Substitutions in a minibinder against the exodeoxyribonuclease 7 small subunit

A tyrosine, set in a helix with leucine on one side and lysine on the other, is the most distinctive residue of the site considered here. The target is the exodeoxyribonuclease 7 small subunit from a Clostridiaceae bacterium, and the binder is a helical protein of 91 residues. All structures and outcomes below come from computational prediction, and none has been measured.

Target sequence: MDSENYNELSYEEAVSELEAIIRKLENGQVGLEESLELYKNGTLLARICGDKLAEAERQIMILSKSADGNVSEQSFDVNDDEKVIQ

Starting binder sequence: MSISEDEVQLRMAKALAKPLADDRAANIIYDVLRKSGGGKKGEQRVEELRRLFKEAKEDEDALEELAELLKDEDFLQFLLQEVVEYIKEEK

Structure prediction before any mutation:
């Protein structure tokens, strides 16, 4: 799986690919070039996994606002240590 | 697997620190960064990276510094491309 297609993966698929990369790095059997490539791809996958999770949380927040009928703009953006997810 | 981007970055940085702390690998990276430019400032940055790679295996603060430096995607891409080119030319 090349890195250009990581965005096409589902969340679970992306997490599985990330886990495989981490295991290869921790094994220590790869050379310098492959280690750097694995690190680059793992960093990209970690961000993609985080983005997919953040989008899911955002959609849950939108549904919560619609269900309540009263909108509070407290912490719908993820920008502090505590998250409001309902 | 619980996905914390920072936690994942620390695990990967720790795993990468071992091969990068090898003197042979460090010398390749040093040569690559020197040839790419930066002069004295570039050489100081390379020596700091070499120190962090060696210390990150046993020092958690150094590991966090290393992980933060390696979040720079443009730097990682540049390093990977230059290391691949260096290996080709050594042959």
């Amino acid at each position: 799986m090349d890195s250009e297609n990581y965005n096409e993966l589902s969340y679970e698929e992306a997490v599985s690919e990330l886990e495989a990369i981490i295991r290869k790095l921790e094994n220590g059997q790869v050379g310098l070039e492959e280690s750097l490539e694995l690190y680059k791809n793992g960093t990209l996958l970690a961000r993609i996994c985080g983005d997919k999770l953040a989008e899911a949380e955002r959609q849950i927040m939108i549904l919560s606002k619609s269900a309540d009928g009263n909108v509070s703009e407290q912490s719908f953006d993820v920008n502090d240590d505590e998250k409001v997810i309902q | 697997m619980s996905i914390s981007e920072d936690e994942v970055q620390l695990r990967m940085a720790k795993a990468l620190a071992k091969p990068l702390a090898d003197d042979r690998a460090a010398n390749i990276i040093y040569d690559v960064l020197r040839k790419s430019g930066g002069g004295k400032k570039g050489e100081q940055r390379v020596e700091e990276l070499r120190r962090l790679f060696k210390e990150a295996k046993e020092d958690e603060d150094a590991l966090e510094e290393l992980a933060e430096l390696l979040k720079d995607e443009d730097f990682l891409q540049f390093l990977l491309q230059e290391v691949v080119e260096y290996i080709k030319e050594e042959k």

Each step makes one or more substitutions in the running best and is compared with it. The starting design, which the model cannot place on the target with confidence, is the first running best. Substitutions always refer to the binder.

Step 1. M12F, in helix 1, decreases predicted affinity. A rigid aromatic ring replaces a flexible side chain, but neither version has a reliable placement on the target, so no contact can account for the difference. M12 stays.

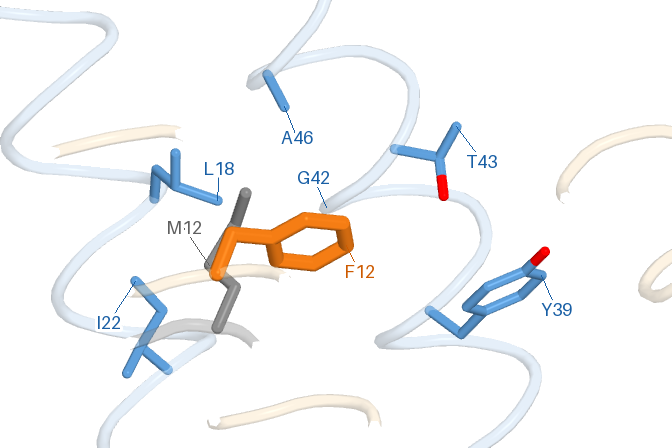
M12F, with the old binder laid onto the new pose, showing the old side chain in gray, the new one in orange and target L18, I22, Y39, G42, T43 and A46 in blue. These views use one predicted model apiece and draw its polar contacts as dashes; the text counts only contacts that most of the models share.

Step 2. With L70R, in helix 4, predicted affinity decreases. Putting a charge in place of a leucine may disturb nonpolar packing, although the binding mode is too uncertain to show this. The substitution is dropped.

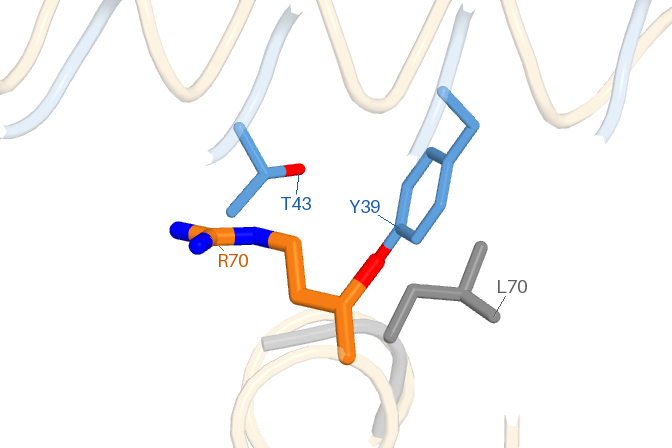
L70R, with target Y39 and T43.

Step 3. E5D and Q9M in helix 1, together with L79I in helix 5, leave predicted affinity about the same. They shorten an acid, remove an amide and move the branch of an aliphatic side chain. The complex remains poorly defined, and the starting design is retained.

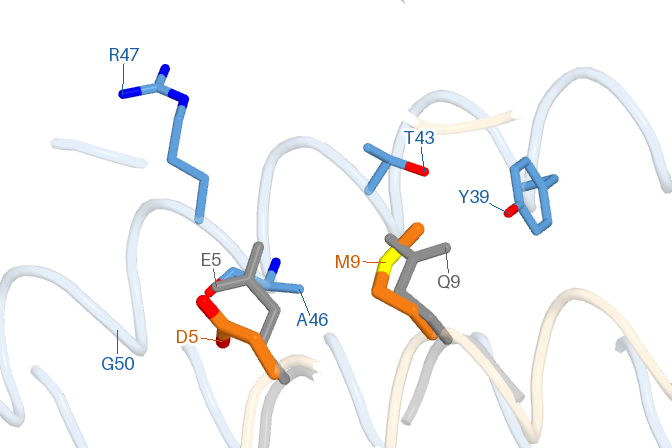
Q9M and E5D, with target Y39, T43, A46, R47 and G50.

Step 4. Q9Y, A13N and L20P, all in helix 1, decrease predicted affinity. There are still no trustworthy contacts to compare. Proline lacks the backbone NH that a helix uses for hydrogen bonding, making L20P a plausible cause, but its effect cannot be separated from the others. None is kept.

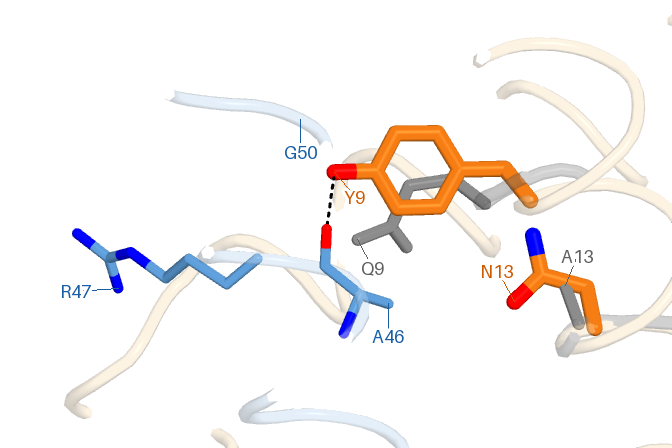
Q9Y and A13N, with the old binder laid onto the new pose and target A46, R47 and G50 drawn.

Step 5. Predicted affinity decreases with A15V in helix 1 and L76I and L79I in helix 5. Each introduces a beta-branched side chain, which helices generally accommodate less readily than alanine or leucine. That explanation is tentative, since the binder again finds no dependable position. The set is discarded.

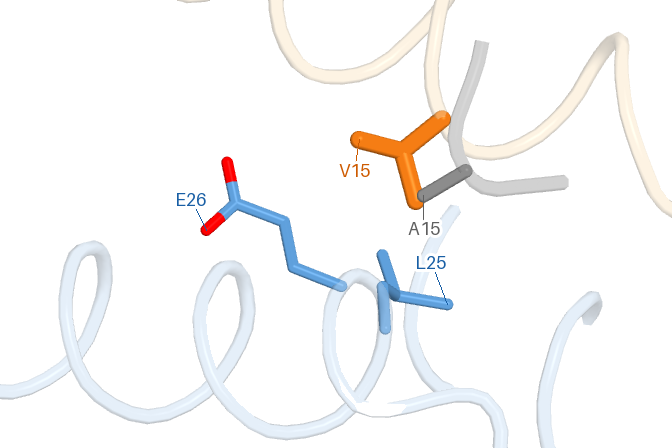
A15V, with target L25 and E26.

Step 6. M12L and P19R in helix 1, with V84K in helix 5, increase predicted affinity. The model now places the binder with confidence. L12 lies against target I22, Y39, G42 and T43, where the glycine's lack of a side chain presumably leaves room for an aliphatic group. R19 donates a hydrogen bond to the backbone of target V30, in the loop between helices, and removing the proline may also steady helix 1. K84 rests on target E33 and forms a salt bridge with target E37, matching an acidic patch. Any of these could contribute, and all three substitutions enter the new running best.

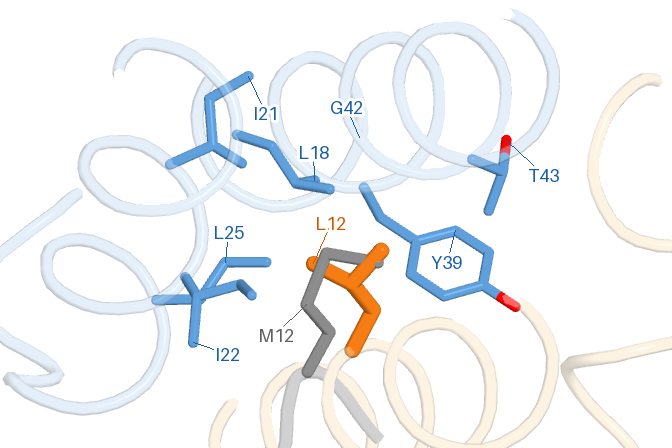
M12L, with target L18, I21, I22, L25, Y39, G42 and T43.

Step 7. A13G, in helix 1, increases predicted affinity. The alanine packs against target Y39, whereas the glycine only grazes it. Nearby, binder Q9 gains hydrogen bonds to target Y39 and T43, while binder L12 loses touch with target T43. Glycine usually costs helical stability, but here removing the methyl group may let the helix settle so that Q9 reaches its partners. G13 is carried forward.

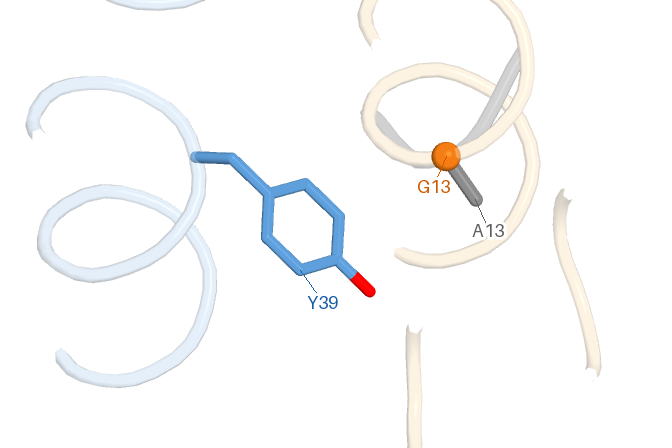
A13G, with target Y39.

Step 8. For E47R in helix 3 with L76V and Q77D in helix 5, predicted affinity increases. Position 47 has no persistent target contact as either residue, and V76 packs on target Y39 and K40 just as the leucine does. The hydrogen bond from Q77 to target K40 becomes a salt bridge from D77, and binder L70 comes to rest against target Y39. Pairing an acid with the lysine is an attractive explanation, but it is not tested alone. All three join the running best.

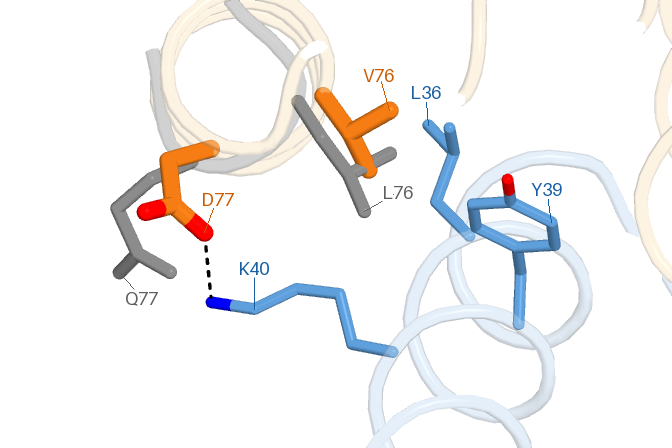
L76V and Q77D, with target L36, Y39 and K40.

Step 9. D23S, in helix 2, leaves predicted affinity essentially unchanged. Neither aspartate nor serine makes lasting contact with the target, which probably explains why the charge matters so little. The running best keeps D23.

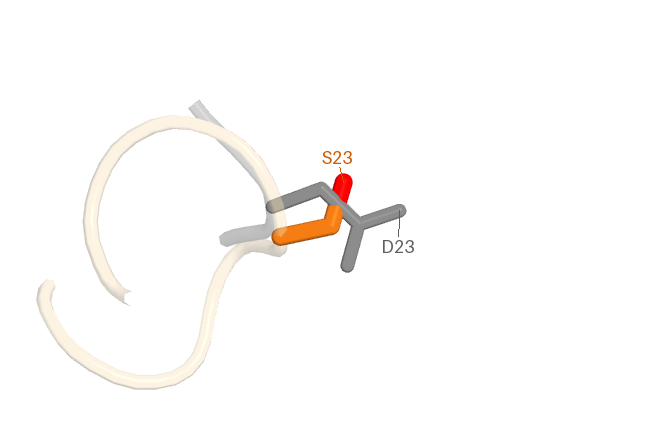
D23S, with no target residue close enough to be drawn.

Step 10. E5M and L12A in helix 1, combined with L79V in helix 5, decrease predicted affinity. M5 keeps contact with target A46 but exchanges target R47 for C49, and the acid beside that arginine is gone. A12 still touches target Y39 but no longer reaches I22 or G42. V79, like the leucine, meets target L36. Elsewhere, binder D77 gains packing against target K40, but binder V8 leaves target A46, and binder Q9 loses its hydrogen bonds to target Y39 and T43. An underfilled hollow at position 12 may loosen helix 1, though the other substitutions could share responsibility. The set is not adopted.

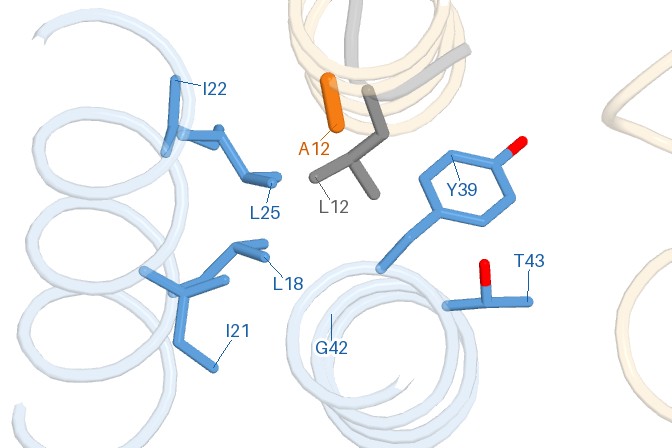
L12A, with target L18, I21, I22, L25, Y39, G42 and T43.

Step 11. G13Y, in helix 1, decreases predicted affinity sharply. The new ring packs on target Y39, which the glycine scarcely reaches, but other contacts along the helix disappear: binder V8 with target A46, binder R11 with target E26, and the hydrogen bond from binder Q9 to target Y39. Together with step 7, this suggests that bulk at position 13 props the helix away from the target, costing more than the local contact returns. G13 remains.

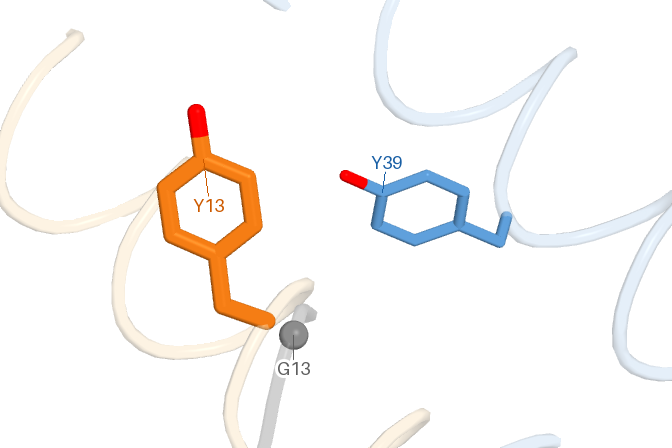
G13Y, with target Y39.

Step 12. Reverting position 12 with L12M makes no appreciable difference to predicted affinity. Methionine preserves the contacts with target I22, Y39 and G42 and extends to L25. The hollow appears to accept either medium-sized nonpolar side chain, which suggests that the gain in step 6 owes more to P19R, V84K or both. L12 is retained.

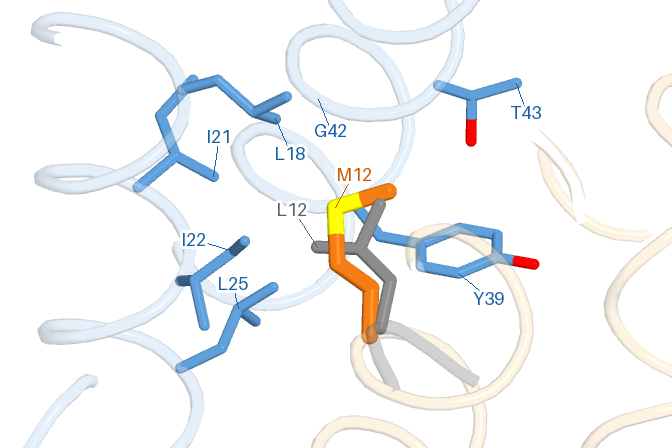
L12M, with target L18, I21, I22, L25, Y39, G42 and T43.

Step 13. E5T and L16H in helix 1, with I29M in helix 2, cause a large decrease in predicted affinity. In the running best, E5 lies on target A46 and R47, L16 on target S35, L36 and Y39, and I29 on target L32. After the substitutions, the model can no longer place the binder reliably. A polar imidazole seems poorly suited to the largely nonpolar seat of L16, but the step does not isolate it. All three are rejected.

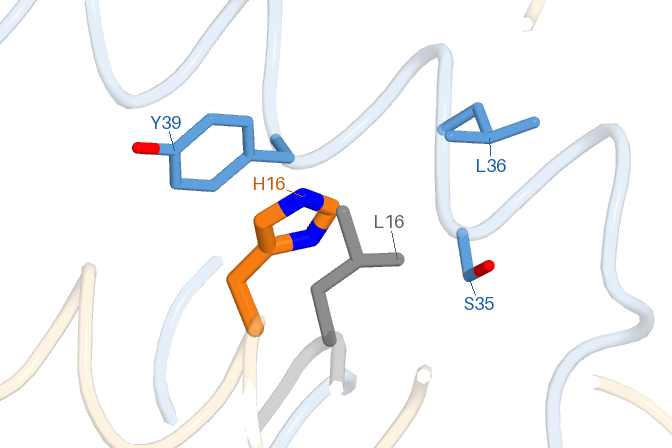
L16H, with target S35, L36 and Y39.

Step 14. Predicted affinity decreases when V83A is made in helix 5. Valine spans target L32, E33 and L36, whereas alanine reaches only L32, and binder A25 also loses its contact with that leucine. The valine's methyl groups probably help cover the target's leucine pair and hold the neighboring helices against it. V83 stays.

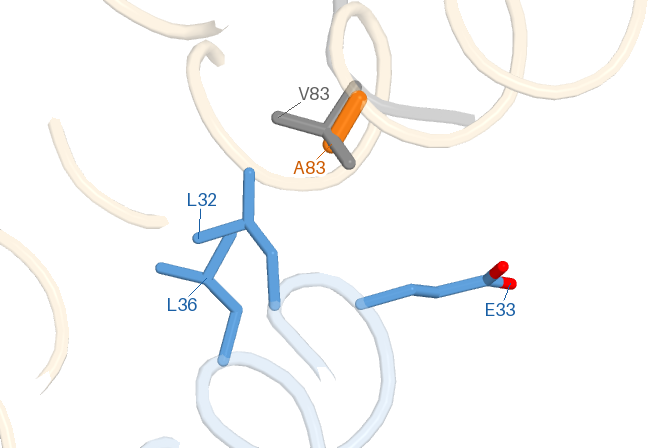
V83A, with target L32, E33 and L36.

Step 15. M1S, in the N-terminal loop, increases predicted affinity. The methionine leans on target E19, while the serine has no stable partner, and binder S2 now touches target L53. The terminus may be freer to lie along the target without the long side chain, though these contacts explain the gain only weakly. S1 is carried forward.

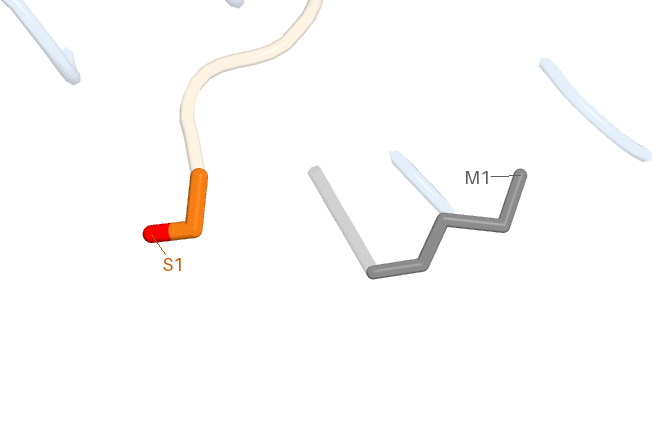
M1S, with the old binder laid onto the new pose and no target residue close enough to be drawn.

Step 16. L20F in helix 1, with D23S and A25D in helix 2, decreases predicted affinity. L20 only brushes target L32, whereas F20 packs on both L32 and L36. S23 stays clear of the target, and D25 takes over the alanine's contact with target L32. Binder R19 gains a hydrogen bond to the backbone of target G28, but binder S2 loses target L53. Because D23S is neutral in step 9, the likelier causes are a carboxylate pressed against a leucine, crowding by the phenylalanine, or both. The running best is unchanged.

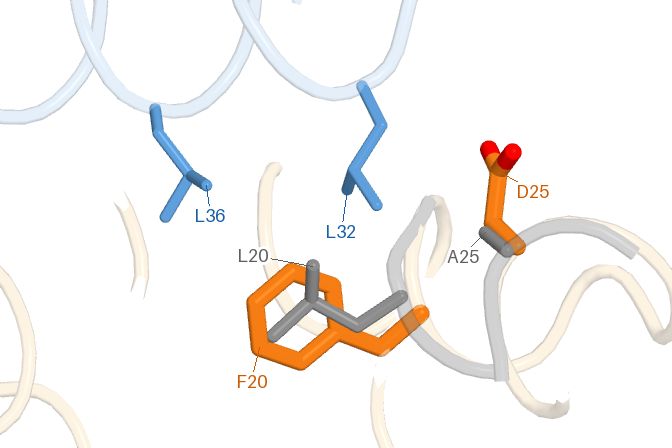
L20F and A25D, with target L32 and L36.

The best design overall is that of step 15, which carries M1S, M12L, A13G, P19R, E47R, L76V, Q77D and V84K. Its predicted affinity is far higher than that of the starting design, and its interface is modelled with confidence.

Final binder sequence: SSISEDEVQLRLGKALAKRLADDRAANIIYDVLRKSGGGKKGEQRVRELRRLFKEAKEDEDALEELAELLKDEDFVDFLLQEVKEYIKEEK

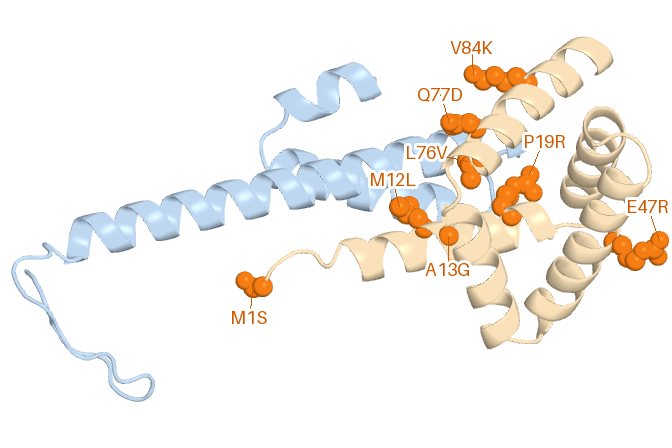
The whole final complex, with the target in pale blue, the binder in pale orange and side chains that differ from the start as orange spheres.

On this target, the predictions favor a binder whose helix 1 lies close against target Y39. That means leucine or methionine at binder position 12, glycine at 13, and a hydrogen-bonding residue such as glutamine at 9, facing target Y39 and T43. Binder L16, L70 and V76 complete the nonpolar surround of the tyrosine. Target L32 and L36 form a second nonpolar patch, covered by binder A25, I28, I29, L79, L80 and V83, with valine preferred over alanine at 83.

At the margins, the favored design pairs binder R11 with target E26, binder D77 with target K40 and binder K84 with target E37, while binder R19 reaches the target's loop backbone. These pairings are not tested individually. Serine is preferred over methionine at binder position 1, and position 23 tolerates either aspartate or serine.

The predictions argue most clearly against bulk at binder position 13 and against trimming V83. Combined substitutions suggest, less firmly, avoiding alanine at 12, a polar ring at 16 and a charge at 25. An added local contact is not enough to raise predicted affinity when contacts elsewhere are lost with it.